Mutating a nanobody against a Chloroflexota nucleotidyltransferase domain-containing protein

Target sequence: MLRKLIRRMAQALKPEKIILFGSYASGEPTPDSDIDLLVVMETSAPPAERYLTVSRLLRPRPFPVDIIVKTPEEIHQALSQGDFFIRELFDEGLTLYEQER

Starting nanobody (VHH): QVQLVESGGGLVQAGGSLRLSCAASERSRRIIAMGWFRQAPGKEREFVAAISRSGRSTDYADSVKGRFTISRDNNKNTISLQMNSLKPEDTAVYYCAARTPDSIGPPREGYPHWGQGTQVTVSS

This is the structural model for those sequences.
Amino acid sequence: MLRKLIRRMAQALKPEKIILFGSYASGEPTPDSDIDLLVVMETSAPPAERYLTVSRLLRPRPFPVDIIVKTPEEIHQALSQGDFFIRELFDEGLTLYEQER
Amino acid sequence: QVQLVESGGGLVQAGGSLRLSCAASERSRRIIAMGWFRQAPGKEREFVAAISRSGRSTDYADSVKGRFTISRDNNKNTISLQMNSLKPEDTAVYYCAARTPDSIGPPREGYPHWGQGTQVTVSS
């Protein structure tokens, strides 16, 4: 169940946000669709290594899910540079978790 | 695996038009944007145009605004570039490119996947 995965990720990773995007957020999933999640969290790891930490939380994998990890600064820079992928993700995505201020 | 196949290049007189197409492999869910880059002999690759997966957002280089139009087929992983009012300066190899979600860096520079290119030659 997605709710249980989000809870595990929030406890283990202490992210700023977890956002659902892609076909499940837009309402157009197919039987082959993965659930797409963006995890916004502080990390010094390069992108390839970020997935390794998250992948441990997916074992056993409960359902087809694709995880992307970006830092708050990467998100800020992308928005300031007019990155339309990040802009569309935030405009149409569903926030599943957000850290309290 | 992302595979990109361009078509539609050729020879055209200045002032004429061409339409380029690019098809991405059928299982390319990871693509978040597609676009066109070009490279003239002895020059660095330059950005031409890009369109988001949804088709709602486009980006154009200043040198082609008003002359080129990028579009996307809603039910296919295919984009097109309509090139009007072509100039000899538009002569280049045109590459289709695709962006995936894990790219980092400026929006016009995060395209790790490329086609083989199609030649566009504009004669004076």

The site on the target combines acidic residues (D34, D36, D66, D83, E88, E92) with hydrophobic ones, including F84 and F85 on a helix and I68 on a strand. The nanobody's CDR1 reaches D34, D66 and both phenylalanines, CDR2 lies along F84, E88 and E92, and CDR3 meets P47, I68, K70 and D83. Both chains are numbered sequentially, with no antibody numbering scheme.

All structures and outcomes here are model predictions, not experimental results. Each round mutates the current lead, meaning the best design so far, and is compared with it.

Round 1. For binding to the target, A to L at position 50 is predicted to be harmful. This CDR2 residue rests against target F84 either way, but binder A33 loses its own contact with that ring. The larger leucine may disturb the fit around F84, and a new salt bridge from binder R53 to target D36 doesn't compensate.

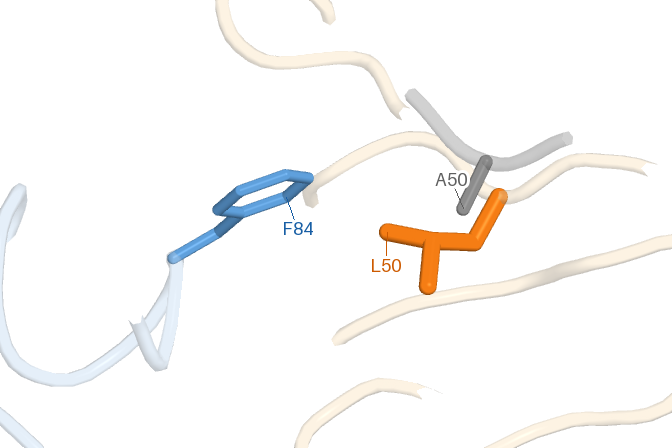
A to L at position 50 beside target F84, with the old side chain gray, the new one orange and target residues blue. Only one of the repeated predictions is pictured each time, with dashes for its possible hydrogen bonds; the description keeps to bonds found in a majority of the models.

Round 2. I'd call I to G at position 104 neutral for predicted binding. The CDR3 isoleucine leans on target P47, while glycine makes no lasting contact, so that hydrophobic contact looks dispensable. The starting design remains the lead.

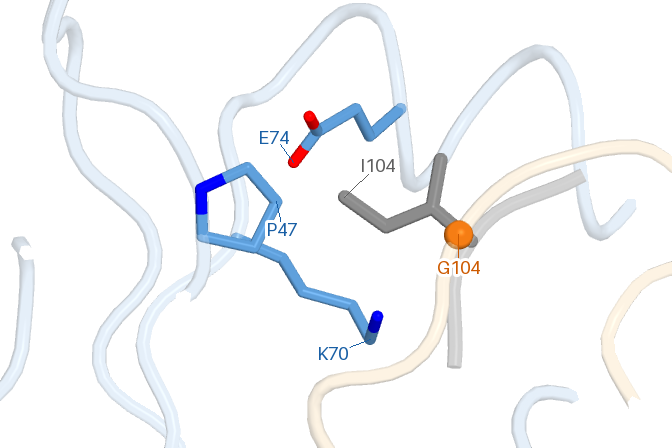
I to G at position 104, with target P47, K70 and E74.

Round 3. With I to L at position 32 and S to N at position 57 in place, modelled binding is weaker than for the current lead. In CDR1, L32 still meets target F85, and in CDR2, N57 still touches target F84 and hydrogen bonds to E88. The serine's hydrogen bond to target R87 disappears, but either mutation could be responsible for the decline.

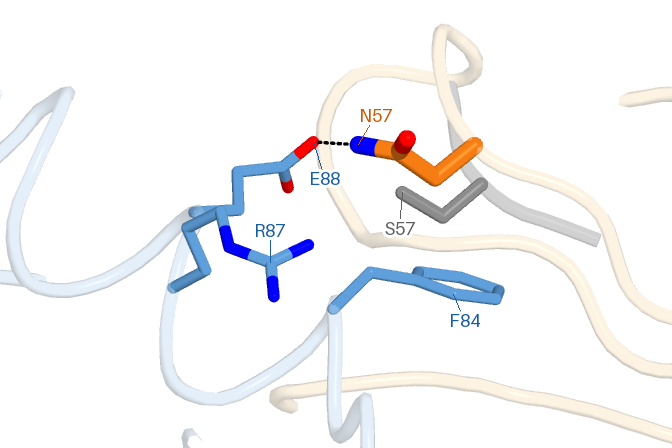
S to N at position 57, with target F84, R87 and E88.

Round 4. For predicted binding, I to G at position 104 together with P to G at position 107 is beneficial. These CDR3 positions give up their contacts, 104 with target P47 and 107 with target Q81 and D83. Meanwhile binder P106 settles against target D83, binder D59 meets target F84, and binder R53 forms a salt bridge with target D36. Since G104 alone is neutral, I suspect that removing the rigid proline lets the loop reseat, perhaps helped by the other glycine. Both mutations carry forward.

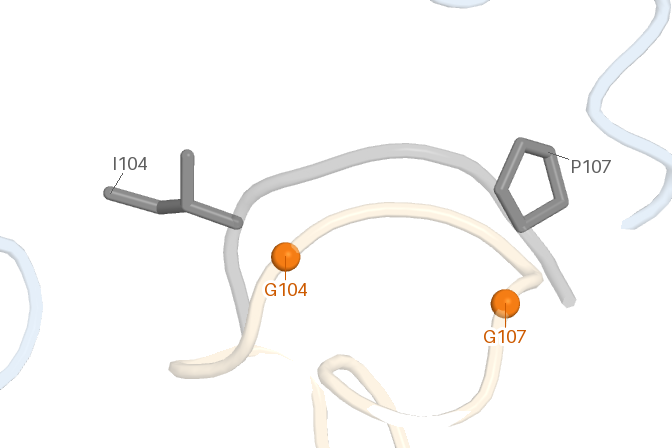
P to G at position 107 and I to G at position 104, with the old binder laid onto the new pose.

Round 5. I'd call S to F at position 52 plus D to A at position 102 a heavy loser for predicted binding. In the lead, S52 of CDR2 sits against target F84 and hydrogen bonds to E88, while D102 of CDR3 only grazes target P47. The mutant can't be placed reliably on the target. A bulky ring replacing a small hydroxyl group is a plausible cause, though it isn't tested alone.

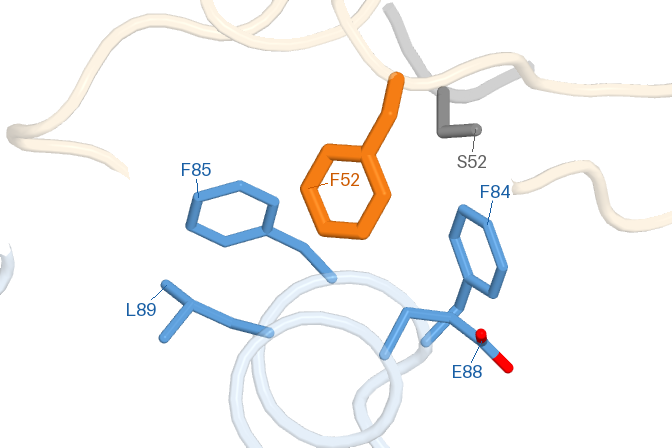
S to F at position 52, with target F84, F85, E88 and L89.

Round 6. With T to L at position 58 and D to R at position 59, binding is expected to be weaker than for the current lead. In CDR2, position 58 loses its marginal contact with target F84, and R59 lies against that ring as the aspartate does. Such small contact changes don't explain the result.

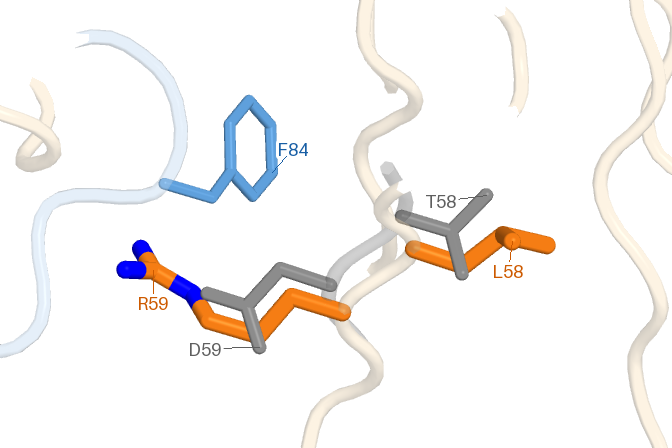
D to R at position 59 and T to L at position 58, with target F84.

Round 7. For binding to the target, R to N at position 30 combined with S to R at position 57 is predicted to be very harmful. The lead's R30 in CDR1 forms a salt bridge with target D66, and its S57 touches target F84 and hydrogen bonds to E88. No dependable binding arrangement emerges for the mutant. Asparagine can't supply the charge, and arginine may crowd the helix, but the effects can't be separated.

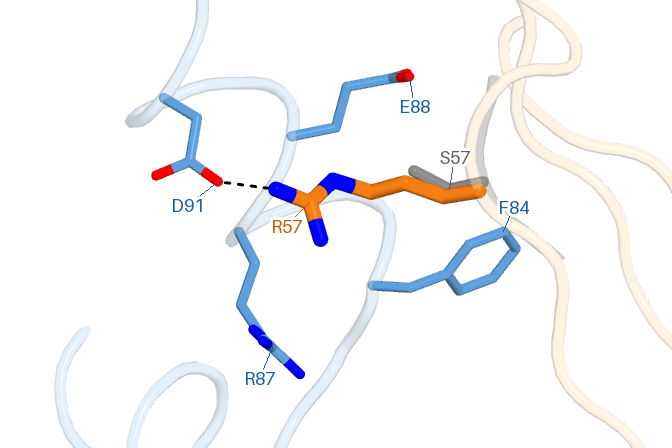
S to R at position 57, with target F84, R87, E88 and D91.

Round 8. I'd call S to T at position 52 a winner for predicted binding. Threonine keeps the contact with target F84 and the hydrogen bond to E88, and now also packs against E88. Binder S57 trades its contact with target F84 for a backbone hydrogen bond to E88, binder R56 packs against target E92, and binder R30 hydrogen bonds to the backbone of target I67. The extra methyl probably tightens the fit while preserving the hydroxyl. T52 joins the current lead.

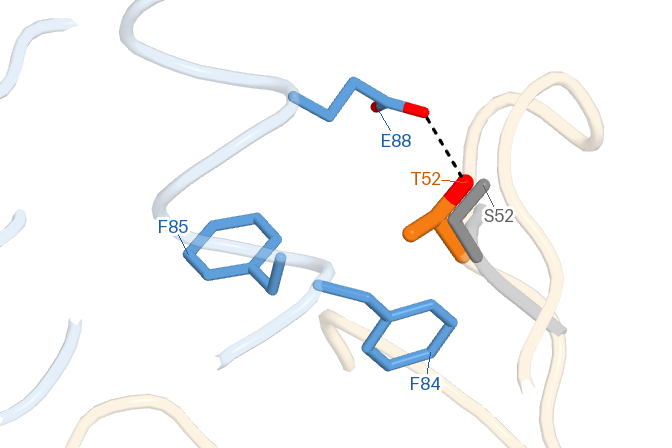
S to T at position 52, with target F84, F85 and E88.

Round 9. With A to E at position 33 and S to Y at position 57 in place, computed binding is far weaker than for the current lead. Beforehand, A33 of CDR1 touches target F84, and binder S57 holds target E88 through both backbone and side chain. Afterward, the nanobody's placement is uncertain. A carboxylate against a hydrophobic ring could be costly, as could tyrosine's bulk beside the helix.

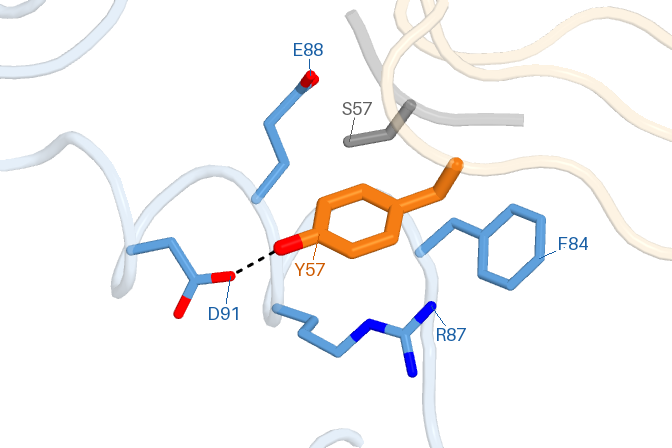
S to Y at position 57, with target F84, R87, E88 and D91.

Round 10. For modelled binding, T to A at position 58 with R to G at position 99 is very harmful. Position 58 only brushes target F84 either way, whereas G99 removes CDR3's salt bridge to target D83, making it my main suspect. The binder also loses A33's contact with target F84, R30's hydrogen bond to target I67 and P101's to target K70. New contacts from binder G104 to target K70 and binder P106 to target F85 don't make up for this.

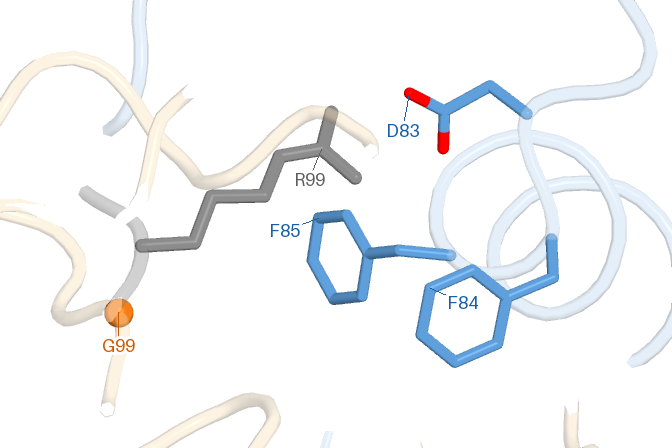
R to G at position 99, with target D83, F84 and F85.

Round 11. I'd call T to N at position 52 a big loser for predicted binding. Asparagine still touches target F84 and hydrogen bonds to E88, but no longer packs against that glutamate. Binder S54 loses its hydrogen bond to target E88, binder R56 its packing with target E92, and binder R30 its hydrogen bond to target I67. Polarity alone seems insufficient here, probably because side chain shape affects how the surrounding residues sit.

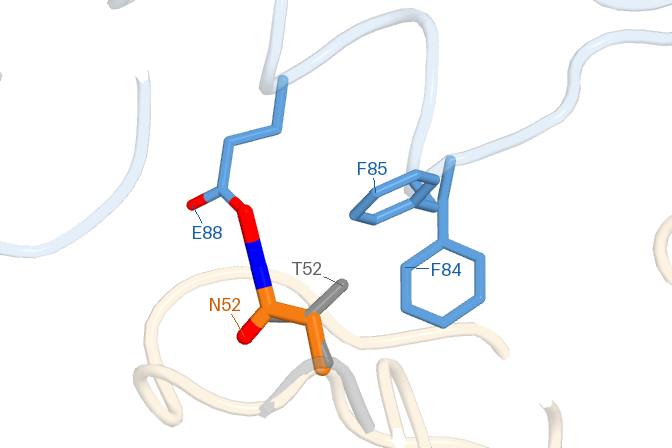
T to N at position 52, with target F84, F85 and E88.

Round 12. With R to K at position 30 and T to L at position 52, predicted binding is much weaker than for the current lead. Lysine keeps the positive charge, yet holds neither target D66 nor the I67 backbone, perhaps because it lacks arginine's reach and forked hydrogen bonding group. Leucine contacts target F84, F85 and E88, but its side chain can't hydrogen bond. Binder R56 also loses its packing with target E92, and binder S57 its backbone bond to target E88. Both mutations may contribute.

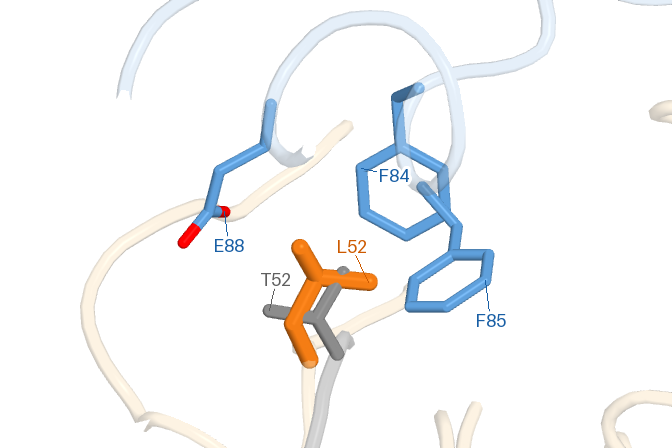
T to L at position 52, with target F84, F85 and E88.

Round 13. For binding to the target, S to K at position 54 is predicted to be very harmful. The CDR2 serine hydrogen bonds to target E88, while lysine bonds to target S26 instead. You might expect a positive charge to suit this acidic patch, but the long side chain apparently overshoots the glutamate.

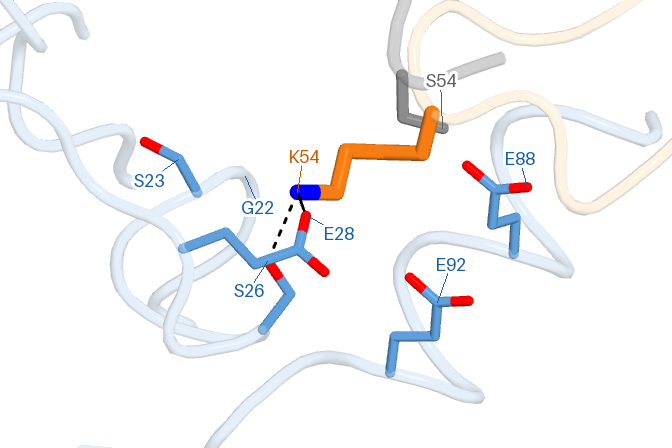
S to K at position 54, with target residues including S26, E88 and E92.

Round 14. I'd call S to T at position 28 neutral for modelled binding. Neither side chain at this CDR1 position engages the target consistently, so the added methyl likely has nothing to act on. The lead keeps S28.

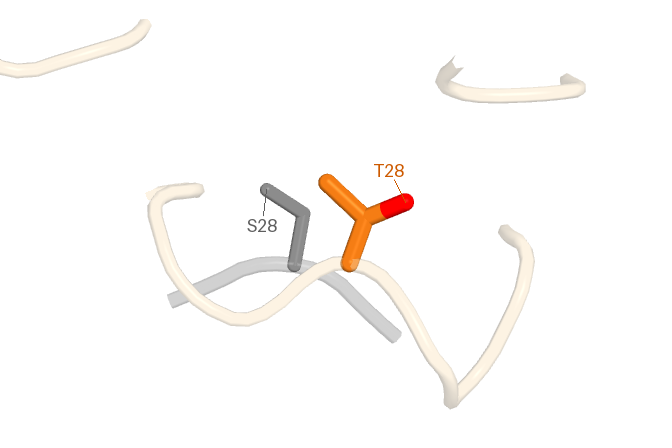
S to T at position 28 of the nanobody.

Round 15. With R to W at position 29 in place, predicted binding is about the same as for the current lead. The CDR1 arginine packs against target D34 and forms a salt bridge with it, whereas tryptophan finds no stable partner. That bridge seems to add little, as is common for charge pairs exposed to water. The lead is unchanged.

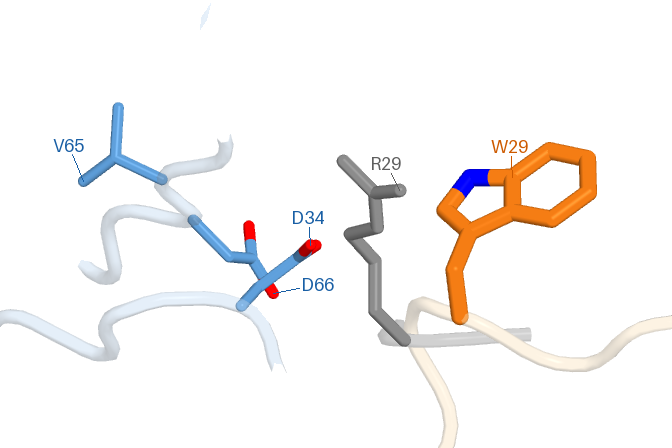
R to W at position 29, with target D34, V65 and D66.

Round 16. For computed binding, R to M at position 29 plus R to Y at position 30 is harmful. M29 gives up the salt bridge and only skims target D34 and D66. Y30 loses arginine's bonds to target D66 and I67, although binder D102 gains contact with target P47. Given that position 29 tolerates tryptophan, losing R30 is the likelier cause.

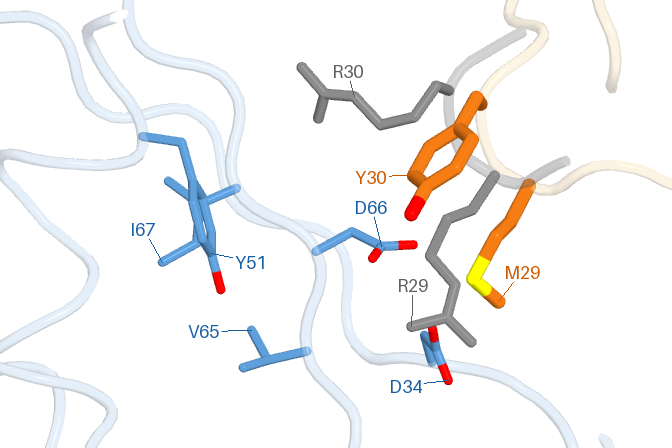
R to Y at position 30 and R to M at position 29, with target D34, Y51, V65, D66 and I67.

Round 17. I'd call G to E at position 105 neutral for predicted binding. The glycine only just reaches target D83, and glutamate has no persistent contact. Elsewhere in CDR3, D102 meets target A48, P106 meets target A78 and the G107 backbone bonds to target D83, while P101 loses its backbone bond to target K70. These shifts may cancel out, and the mutation isn't kept.

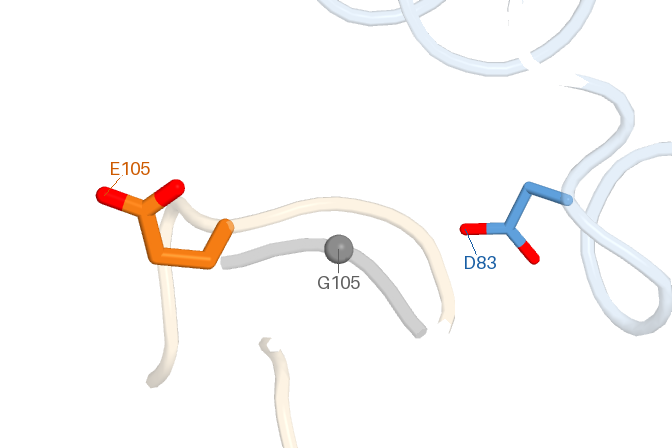
G to E at position 105, with target D83.

Round 18. With R to H at position 29, binding is expected to be about the same as for the current lead. Histidine replaces the salt bridge with glancing contacts to target D34 and D66, and binder R56 stops packing against target E92. Position 29 again looks tolerant, and the lead keeps its arginine.

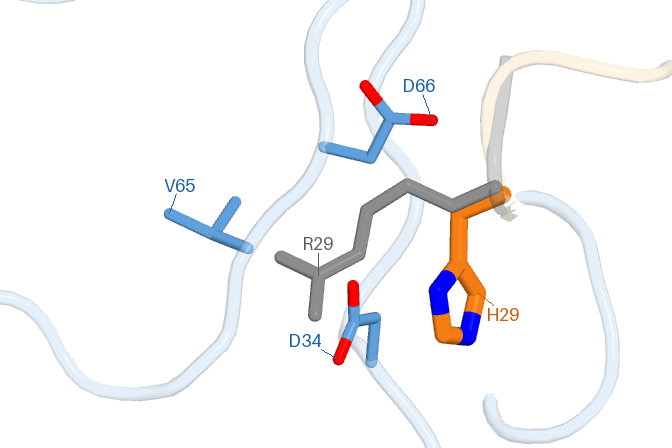
R to H at position 29, with target D34, V65 and D66.

Round 19. For binding to the target, T to R at position 52 is predicted to be very harmful. Threonine nestles against target F84 and E88, whereas the arginine variant has no reliable placement. Although arginine complements the glutamate's charge, it is probably too large for this space.

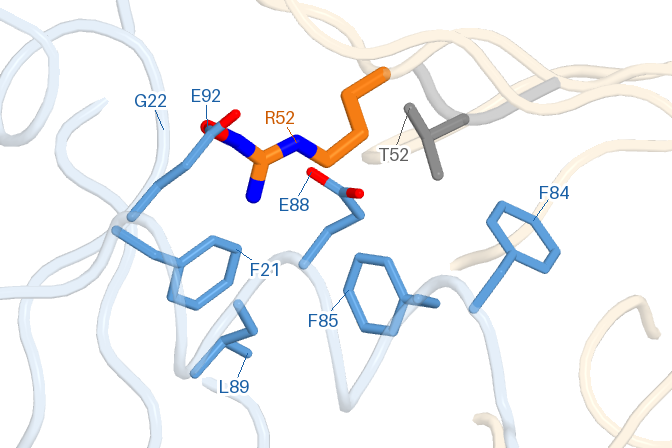
T to R at position 52, with target residues including F84, F85, E88 and E92.

The best design overall is the lead from round 8: QVQLVESGGGLVQAGGSLRLSCAASERSRRIIAMGWFRQAPGKEREFVAAITRSGRSTDYADSVKGRFTISRDNNKNTISLQMNSLKPEDTAVYYCAARTPDSGGPGREGYPHWGQGTQVTVSS

It carries S to T at position 52, I to G at position 104 and P to G at position 107. Its predicted binding is far better than the starting nanobody's, with moderate confidence in the modelled interface.

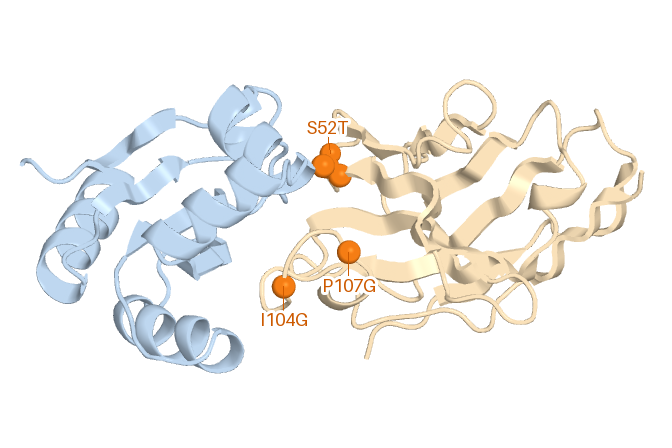
The final complex, with the target pale blue, the binder pale orange and the side chains that differ from the start as orange spheres.

So what does this target want? The predictions favor a close fit around its F84, F85 and E88. On the binder, that means small alanines at 33 and 50 against target F84, hydrophobic I32 against target F85, and short hydroxyl side chains at 52, 54 and 57 bonding to target E88. Threonine is the best residue tried at 52.

Around that core, the favored design pairs binder R30, R53, R56 and R99 with target D66, D36, E92 and D83, respectively. R30 and R99 look most worth keeping, though that evidence comes from double mutations. In CDR3, the predictions favor glycines at 104 and 107 together, with P101 against target I68 and K70 and P106 against target D83. Binder positions 28, 29 and 105 tolerate the single mutations tried.

The predictions argue against enlarging binder position 50, putting asparagine or arginine at 52, or putting lysine at 54. Every pair that alters 33 or 57 also fares worse. Acidic as the site is, short hydrogen bond donors appear to suit target E88 better than long, positively charged side chains.